Side-chain replacements in an antibody Fv modelled against ribonuclease VapC41

The target is ribonuclease VapC41 from Planctomycetia, possibly a single domain of it: MHLPYVNLWLALIFDTHFHHSSAKEWFDNVAAGTCNFCRMTQQGFFRLVTNPSVLNDETLTLREAWDTWDRMLSDPRIGFVGEPENIESQWRNFTERDSFSNKVWSDAYLAALAKAADMELVTFDRSFAQYEGLNCNILS

The starting Fv, with its heavy (HC) and light (LC) chains each numbered sequentially, is: VH: DVQLQESGPGLVKPSQSLSLTCTVTGYSITSGGVLNWIRQFPGNELEWMGYIHSNGSTDYNPSLKSRISITRDTSKNQFFLQLNPVTTEDTATYYCARNPIGGRGFRYWGQGTLVTVSA VL: DIKMTQSPSLMSASPGEKVTMTCSASSSPLFLYWYQQKPRSSPKPWIYLASNLASGVPARFSGSGSGTSYSLTISSMEAEDAATYYCQQRSFFSYTFGAGTKLEIK

Structure prediction before any mutation:
């Protein structure tokens, strides 16, 4: 069971993305029903594909973003996972430390979701290596 | 103005190598996007052959993977197709095409060059 | 790999007629595009994301469809619309084209 970060979803969808080949090679080997969005990654995807700073004049409208979502979910490998009941304890475990950061919260939340749901987090972001006990696959 | 132009020999013998050049003007081939080779057979069927990404990575149509190589020369702003060996079934008009931003398809096309494979 | 089937392969229309051509996919593609090609010319982007007109495409053109079934419509045929139209899909693994619909003016 896999939980891709938003950057992997974008790399997979858009062939012009720097990491497209890596994302595609990984996804080619994914079994049916094993590659999941969660609500956070769905929201992140929608925000980025409708952002003109990301896509410029190729930016999707809100309707186009929903159409793209529906087409993605028609692939039998792609599914959706809800929030596990025990996520807060795992999220606390990843963030209860003496350091200053206002940017760790969403990444740590996703790591906690993957850990609590017993899923592999898949990303290009090496910062996910900091989460001890997380089953994480960092692609390059 | 982004322009792509194919060049190379129009006649190639079976079992030899097909080599084509796409010269890109008005845009740097390292500045983002994907540069494609697409061919059109005499019956008008179109086939995507492969691409080279602005970062240098490549991807190929599985039907061609054993015979195709796509490379580039960033100092000349050119990218290349090599197909080896060829048969008469490789007779086609060859296009280079650019996809500058994902999700929009093949936006810029060259004029095409006919390559005939015959003895 | 997704197979694209266009229908009809050849059609003709008088000026002012409504024209509809279809494109079906063996499974749902991620993105669906249409191209116009005239003789001795390269294909031109025409419709992207199934329903959006490329720059410079006249408003009489429209695209529609979802899942495995798509269509291109010309609300009122003009002589300049005579061309071959190709649909093209992109999936996670492949880029494939339909065989084309040749549209002629009567």

All structures and outcomes described here are computed predictions, and none has been measured.

The first variant, LC N52R, is predicted to bind more tightly than the starting design. In CDR-L2, the asparagine forms a hydrogen bond with target E64. Arginine turns this into a salt bridge and also reaches the backbone of target T59. Its length and positive charge plausibly suit this acidic patch, and the variant becomes the baseline, the best design so far.

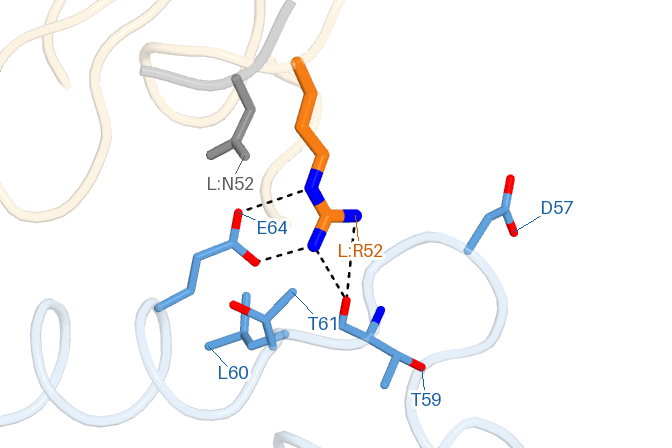
LC N52R near target T59 and E64, with the old side chain in gray, the new one in orange and target residues in blue. Here and below, any dashes link polar atoms that lie close in one sampled model; the text goes by what most predictions agree on, which may be fewer bonds.

For HC N55Y, the prediction is, in a word, worse. The CDR-H2 asparagine rests against target F18 and hydrogen-bonds to its backbone, whereas tyrosine keeps only the packing. LC F93 also loses contact with target K24, F27 and D28, which suggests that the bulky ring shifts the fit more widely. The baseline is unchanged.

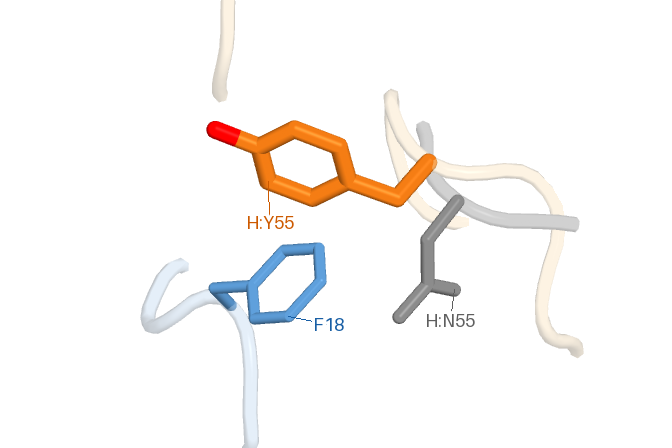
HC N55Y beside target F18.

In this binder, HC H53I is predicted to hinder binding severely. The histidine, also in CDR-H2, hydrogen-bonds to the backbone of target T16 and H17 and lies against T16 and F18. The variant cannot be placed reliably on the target, so its contacts are unknown. Isolecuine's side chain cannot form hydrogen bonds, a likely cause of the loss, and histidine stays.

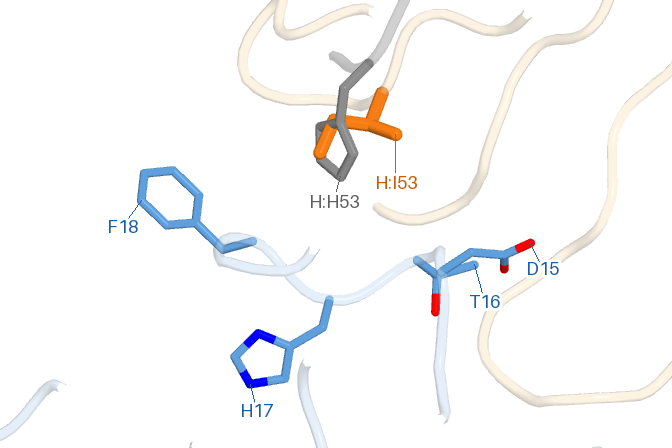
HC H53I beside the target loop from D15 to F18.

Against the baseline, the HC G103L variant is expected to bind more tightly. Glycine at this CDR-H3 position only grazes target F14 and E58. Leucine packs against F14, and its backbone hydrogen-bonds to E58. Elsewhere, LC F92 gains contact with target M72, while HC R104 loses a hydrogen bond to the backbone of target D57. Covering the hydrophobic F14 ring probably accounts for the gain, and the replacement is carried forward.

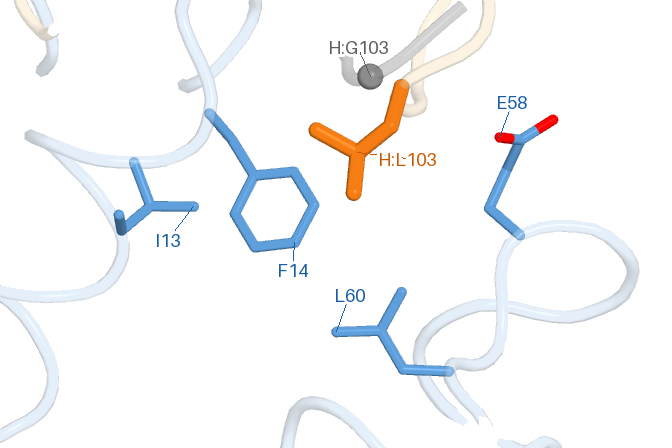
HC G103L with target F14, E58 and L60.

The predicted effect of HC I101L is best summed up as neutral. In this baseline, the CDR-H3 isoleucine makes only marginal contact with target T16 and E58, and leucine sits more firmly against E58. Exchanging one hydrophobic isomer for another appears to matter little, and isoleucine is retained.

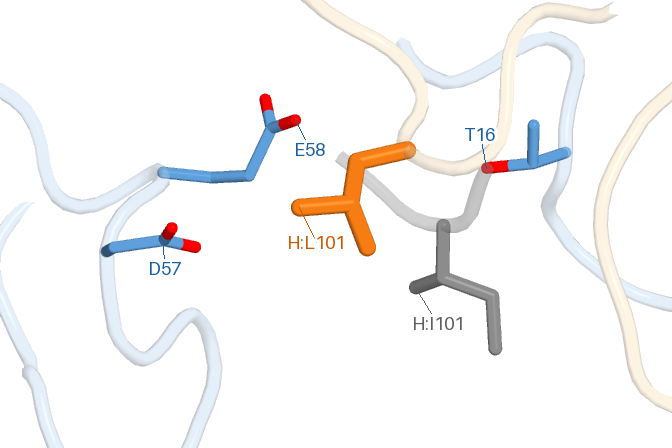
HC I101L near target T16, D57 and E58.

HC G32A is likewise predicted to be binding-neutral. Neither glycine nor alanine at this CDR-H1 position makes lasting contact with the target, so the added methyl group has no partner there. LC F93 loses its contact with target H20 at no evident cost, and the baseline stands.

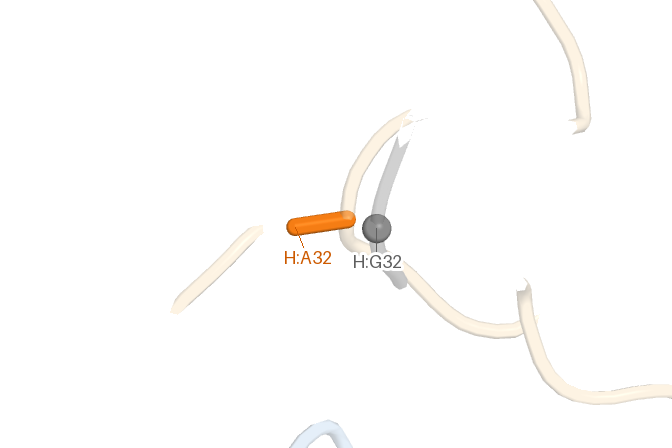
HC G32A, with no target residue close enough to be drawn.

Compared with the baseline, LC R52G is predicted to bind more tightly. Glycine gives up the arginine's salt bridge with target E64 and its hydrogen bonds to the backbone of D57 and T59. HC R104 also loses its salt bridges with target D57 and E58, and HC S57 its hydrogen bond to target S21. In exchange, HC I101 settles against target F14 and L55 and forms a backbone hydrogen bond with T16. The local contacts do not explain the gain, which may come from a repositioning of CDR-H3. Arginine thus outperforms asparagine here without being indispensable, and glycine enters the baseline.

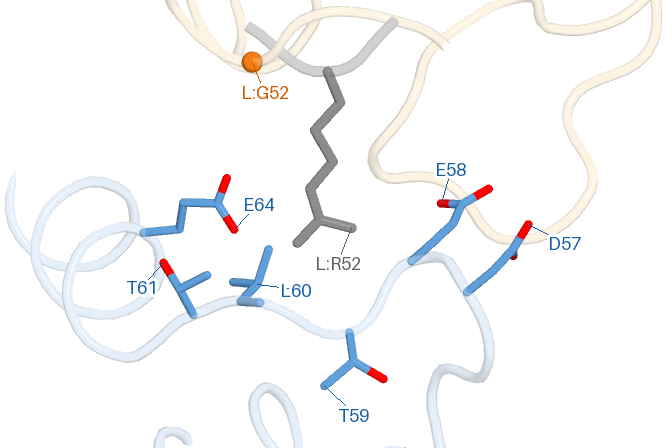
LC R52G beside target D57 to T61 and E64.

The modelled outcome of LC R90P is far worse. This CDR-L3 arginine hydrogen-bonds to the backbone of target L12 and I13 and lies against D15. Proline, which has no hydrogen-bond donor and may also distort the loop, makes no stable contact. HC I101 parts from target F14 and LC F93 from target F27. The arginine appears to be an anchor and is kept.

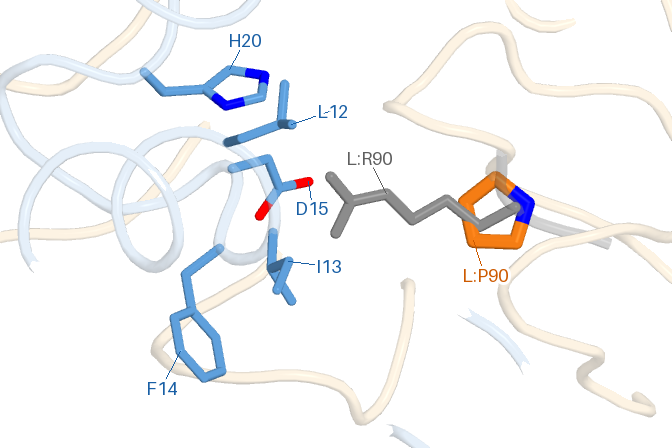
LC R90P with target L12, I13 and D15.

For this binder, HC G102Y is predicted to hinder binding strongly. The CDR-H3 glycine makes a backbone hydrogen bond to target E58. Tyrosine loses it, instead contacting L55 and E58 and hydrogen-bonding to the backbone of V54. Meanwhile, HC I101 loses target F14 and L55, and HC V34 loses target D15. In these surroundings the ring seems to gain its contacts at its neighbours' expense, and the variant is set aside.

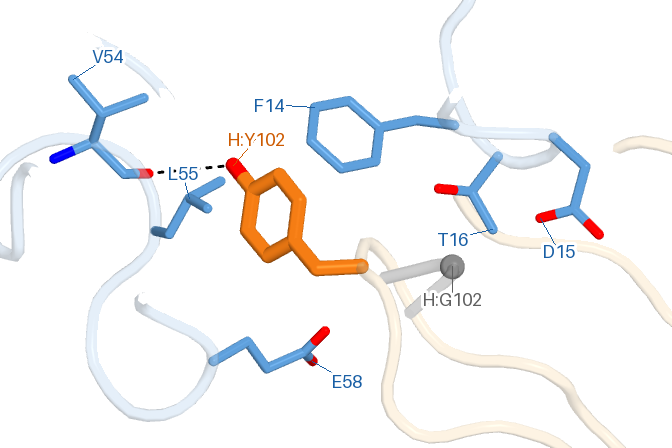
HC G102Y among target F14, V54, L55 and E58.

Set against the baseline, HC V34L + HC I101L + HC G102Y + LC G52R is predicted to bind more tightly. HC L34, in CDR-H1, contacts target D15 and T16 as valine does. HC L101 keeps the backbone hydrogen bond to target T16 and the contact with E58, but leaves F14 and L55 to HC Y102, which now preserves the backbone hydrogen bond to E58. LC R52 again engages target T59 and E64. HC R104 regains a salt bridge with target D57, while HC R107 loses those with D57 and E58. No single replacement can be credited, but the tyrosine that is costly alone is accommodated here, perhaps because its neighbours change with it. All four are carried forward.

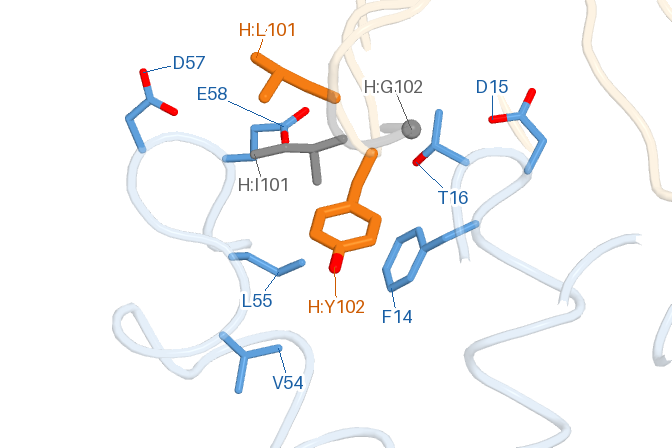
HC I101L + HC G102Y with target F14, T16, L55 and E58.

In brief, the prediction for HC L34N + HC Y51D + HC H53Y + LC R90G is much worse. HC N34 only skims target D15 and T16, and HC D51, in CDR-H2, loses the tyrosine's faint contact with target H20 and S21. HC Y53 lies against target H20 without the histidine's hydrogen bonds to T16 and H17. LC G90 abandons both the backbone of target L12 and I13 and a salt bridge with D15. The effects cannot be separated, although the loss agrees with the earlier single replacements at HC 53 and LC 90. None is adopted.

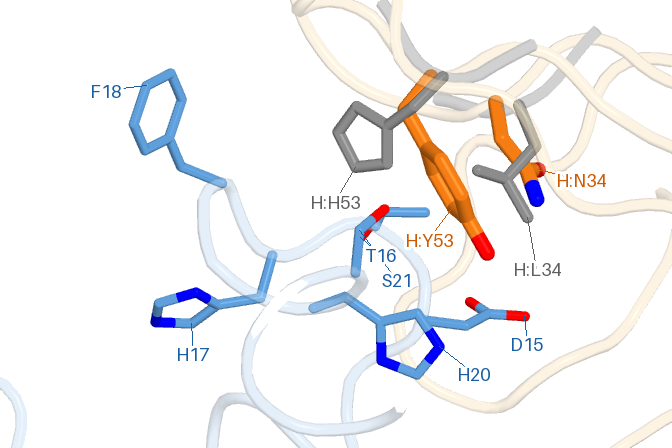
HC H53Y + HC L34N near target D15, T16, H17 and H20.

In this Fv, HC G32A + HC N55S + LC S51H + LC F93S is predicted to help binding. HC A32 remains clear of the target, and HC S55 loses the backbone hydrogen bond to target F18, keeping only slight contact. In CDR-L3, LC S93 just brushes target K24, where phenylalanine covers K24, F27, D28 and R77. In CDR-L2, LC H51 rests against target E64 and hydrogen-bonds to it, whereas serine has no consistent partner. HC H53 also loses target T16, and HC S57 loses target S21. The new E64 contact is a plausible source of the gain, but no variant isolates it. The set becomes the baseline.

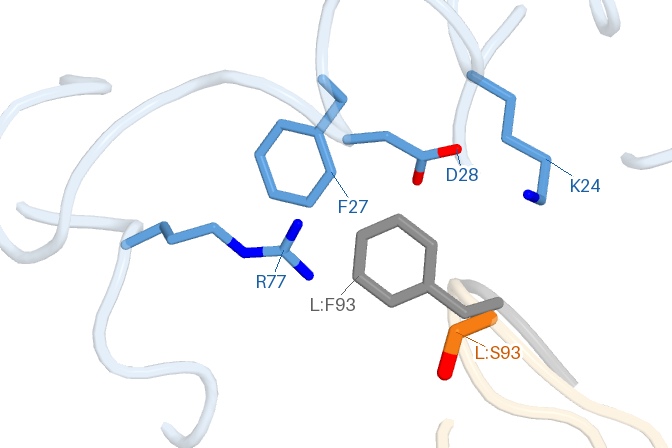
LC F93S with target K24, F27, D28 and R77.

Relative to this baseline, LC L30Y is expected to bind far more weakly. The CDR-L1 leucine nestles among target I13, R71 and M72. Tyrosine keeps I13 and R71 and hydrogen-bonds to D75, but loses M72, while LC F92 loses its contact with target D75. The ring probably fits this largely nonpolar site poorly despite its new hydrogen bond, and leucine remains.

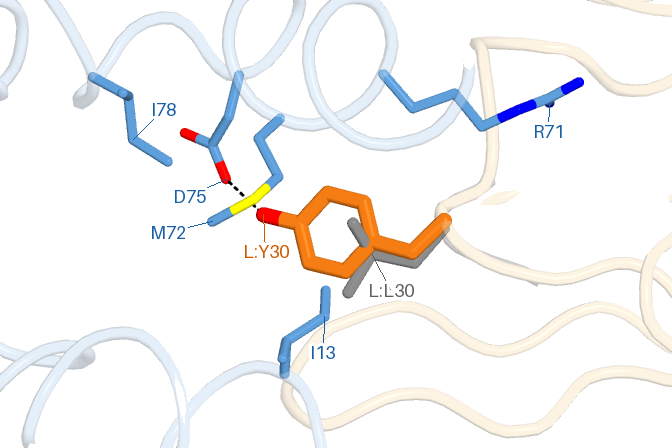
LC L30Y with target I13, R71, M72 and D75.

The computed verdict on LC L30E is also far worse. Of the leucine's partners, glutamate retains only target M72, and it forms no salt bridge with nearby R71. LC P29 and framework residue LC Y70 both lose their hydrogen bonds to target R71. Together with the tyrosine result, this suggests that the site prefers a compact hydrophobic side chain. The baseline is kept.

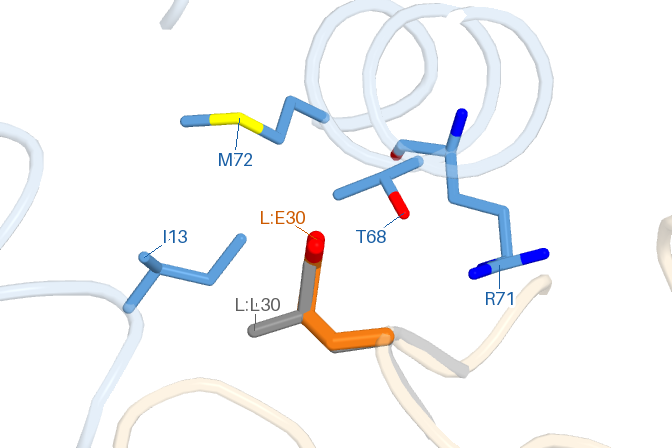
LC L30E with target I13, R71 and M72.

For this binder, HC L103F is predicted to be binding-neutral. Phenylalanine preserves the contact with target F14 and the backbone hydrogen bond to E58, trading packing against E58 for L60. HC H53 recovers target T16, but HC L101 loses T16 and E58, and HC Y102 exchanges its hydrogen bond to target E58 for one to V54. These changes seem to cancel, and leucine is retained.

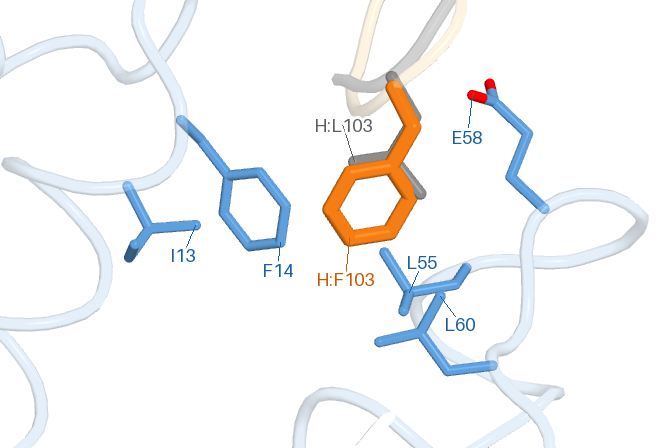
HC L103F with target F14, E58 and L60.

The best design overall, predicted to bind far better than the start and with a confidently modelled interface, carries HC G32A + V34L + N55S + I101L + G102Y + G103L and LC S51H + N52R + F93S: VH: DVQLQESGPGLVKPSQSLSLTCTVTGYSITSAGLLNWIRQFPGNELEWMGYIHSSGSTDYNPSLKSRISITRDTSKNQFFLQLNPVTTEDTATYYCARNPLYLRGFRYWGQGTLVTVSA VL: DIKMTQSPSLMSASPGEKVTMTCSASSSPLFLYWYQQKPRSSPKPWIYLAHRLASGVPARFSGSGSGTSYSLTISSMEAEDAATYYCQQRSFSSYTFGAGTKLEIK

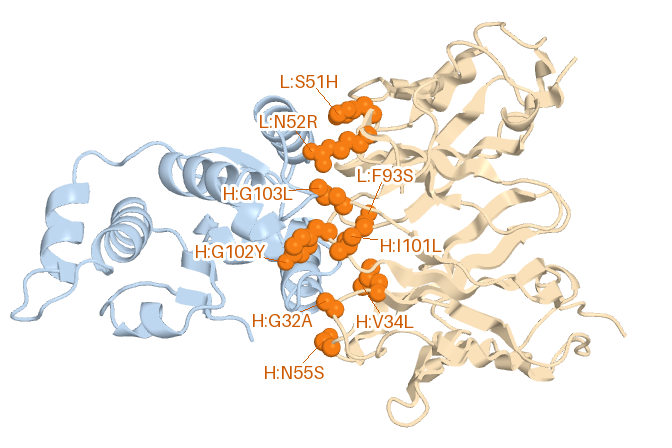
The final complex, with the target in pale blue, the binder in pale orange and side chains that differ from the start as orange spheres.

The predictions favor a binder that grips target L12 to H17 through polar side chains, with LC R90 reaching the backbone and D15, and HC H53 the backbone at H17. They favor leucine at LC 30 for target I13, R71 and M72, and leucine or phenylalanine at HC 103 for target F14. CDR-H3 backbone hydrogen bonds to target T16 and E58 accompany this packing. Target E64 accepts histidine at LC 51 and arginine at LC 52, although the arginine's value depends on context. LC F92 against target L12, F27, D75 and I78, LC Y95 at target D15 and HC D59 at target K24 also support the modelled interface, but are never varied. The predictions disfavor removing LC R90 or HC H53, placing tyrosine or glutamate at LC 30 or tyrosine at HC 55, and introducing tyrosine at HC 102 on its own.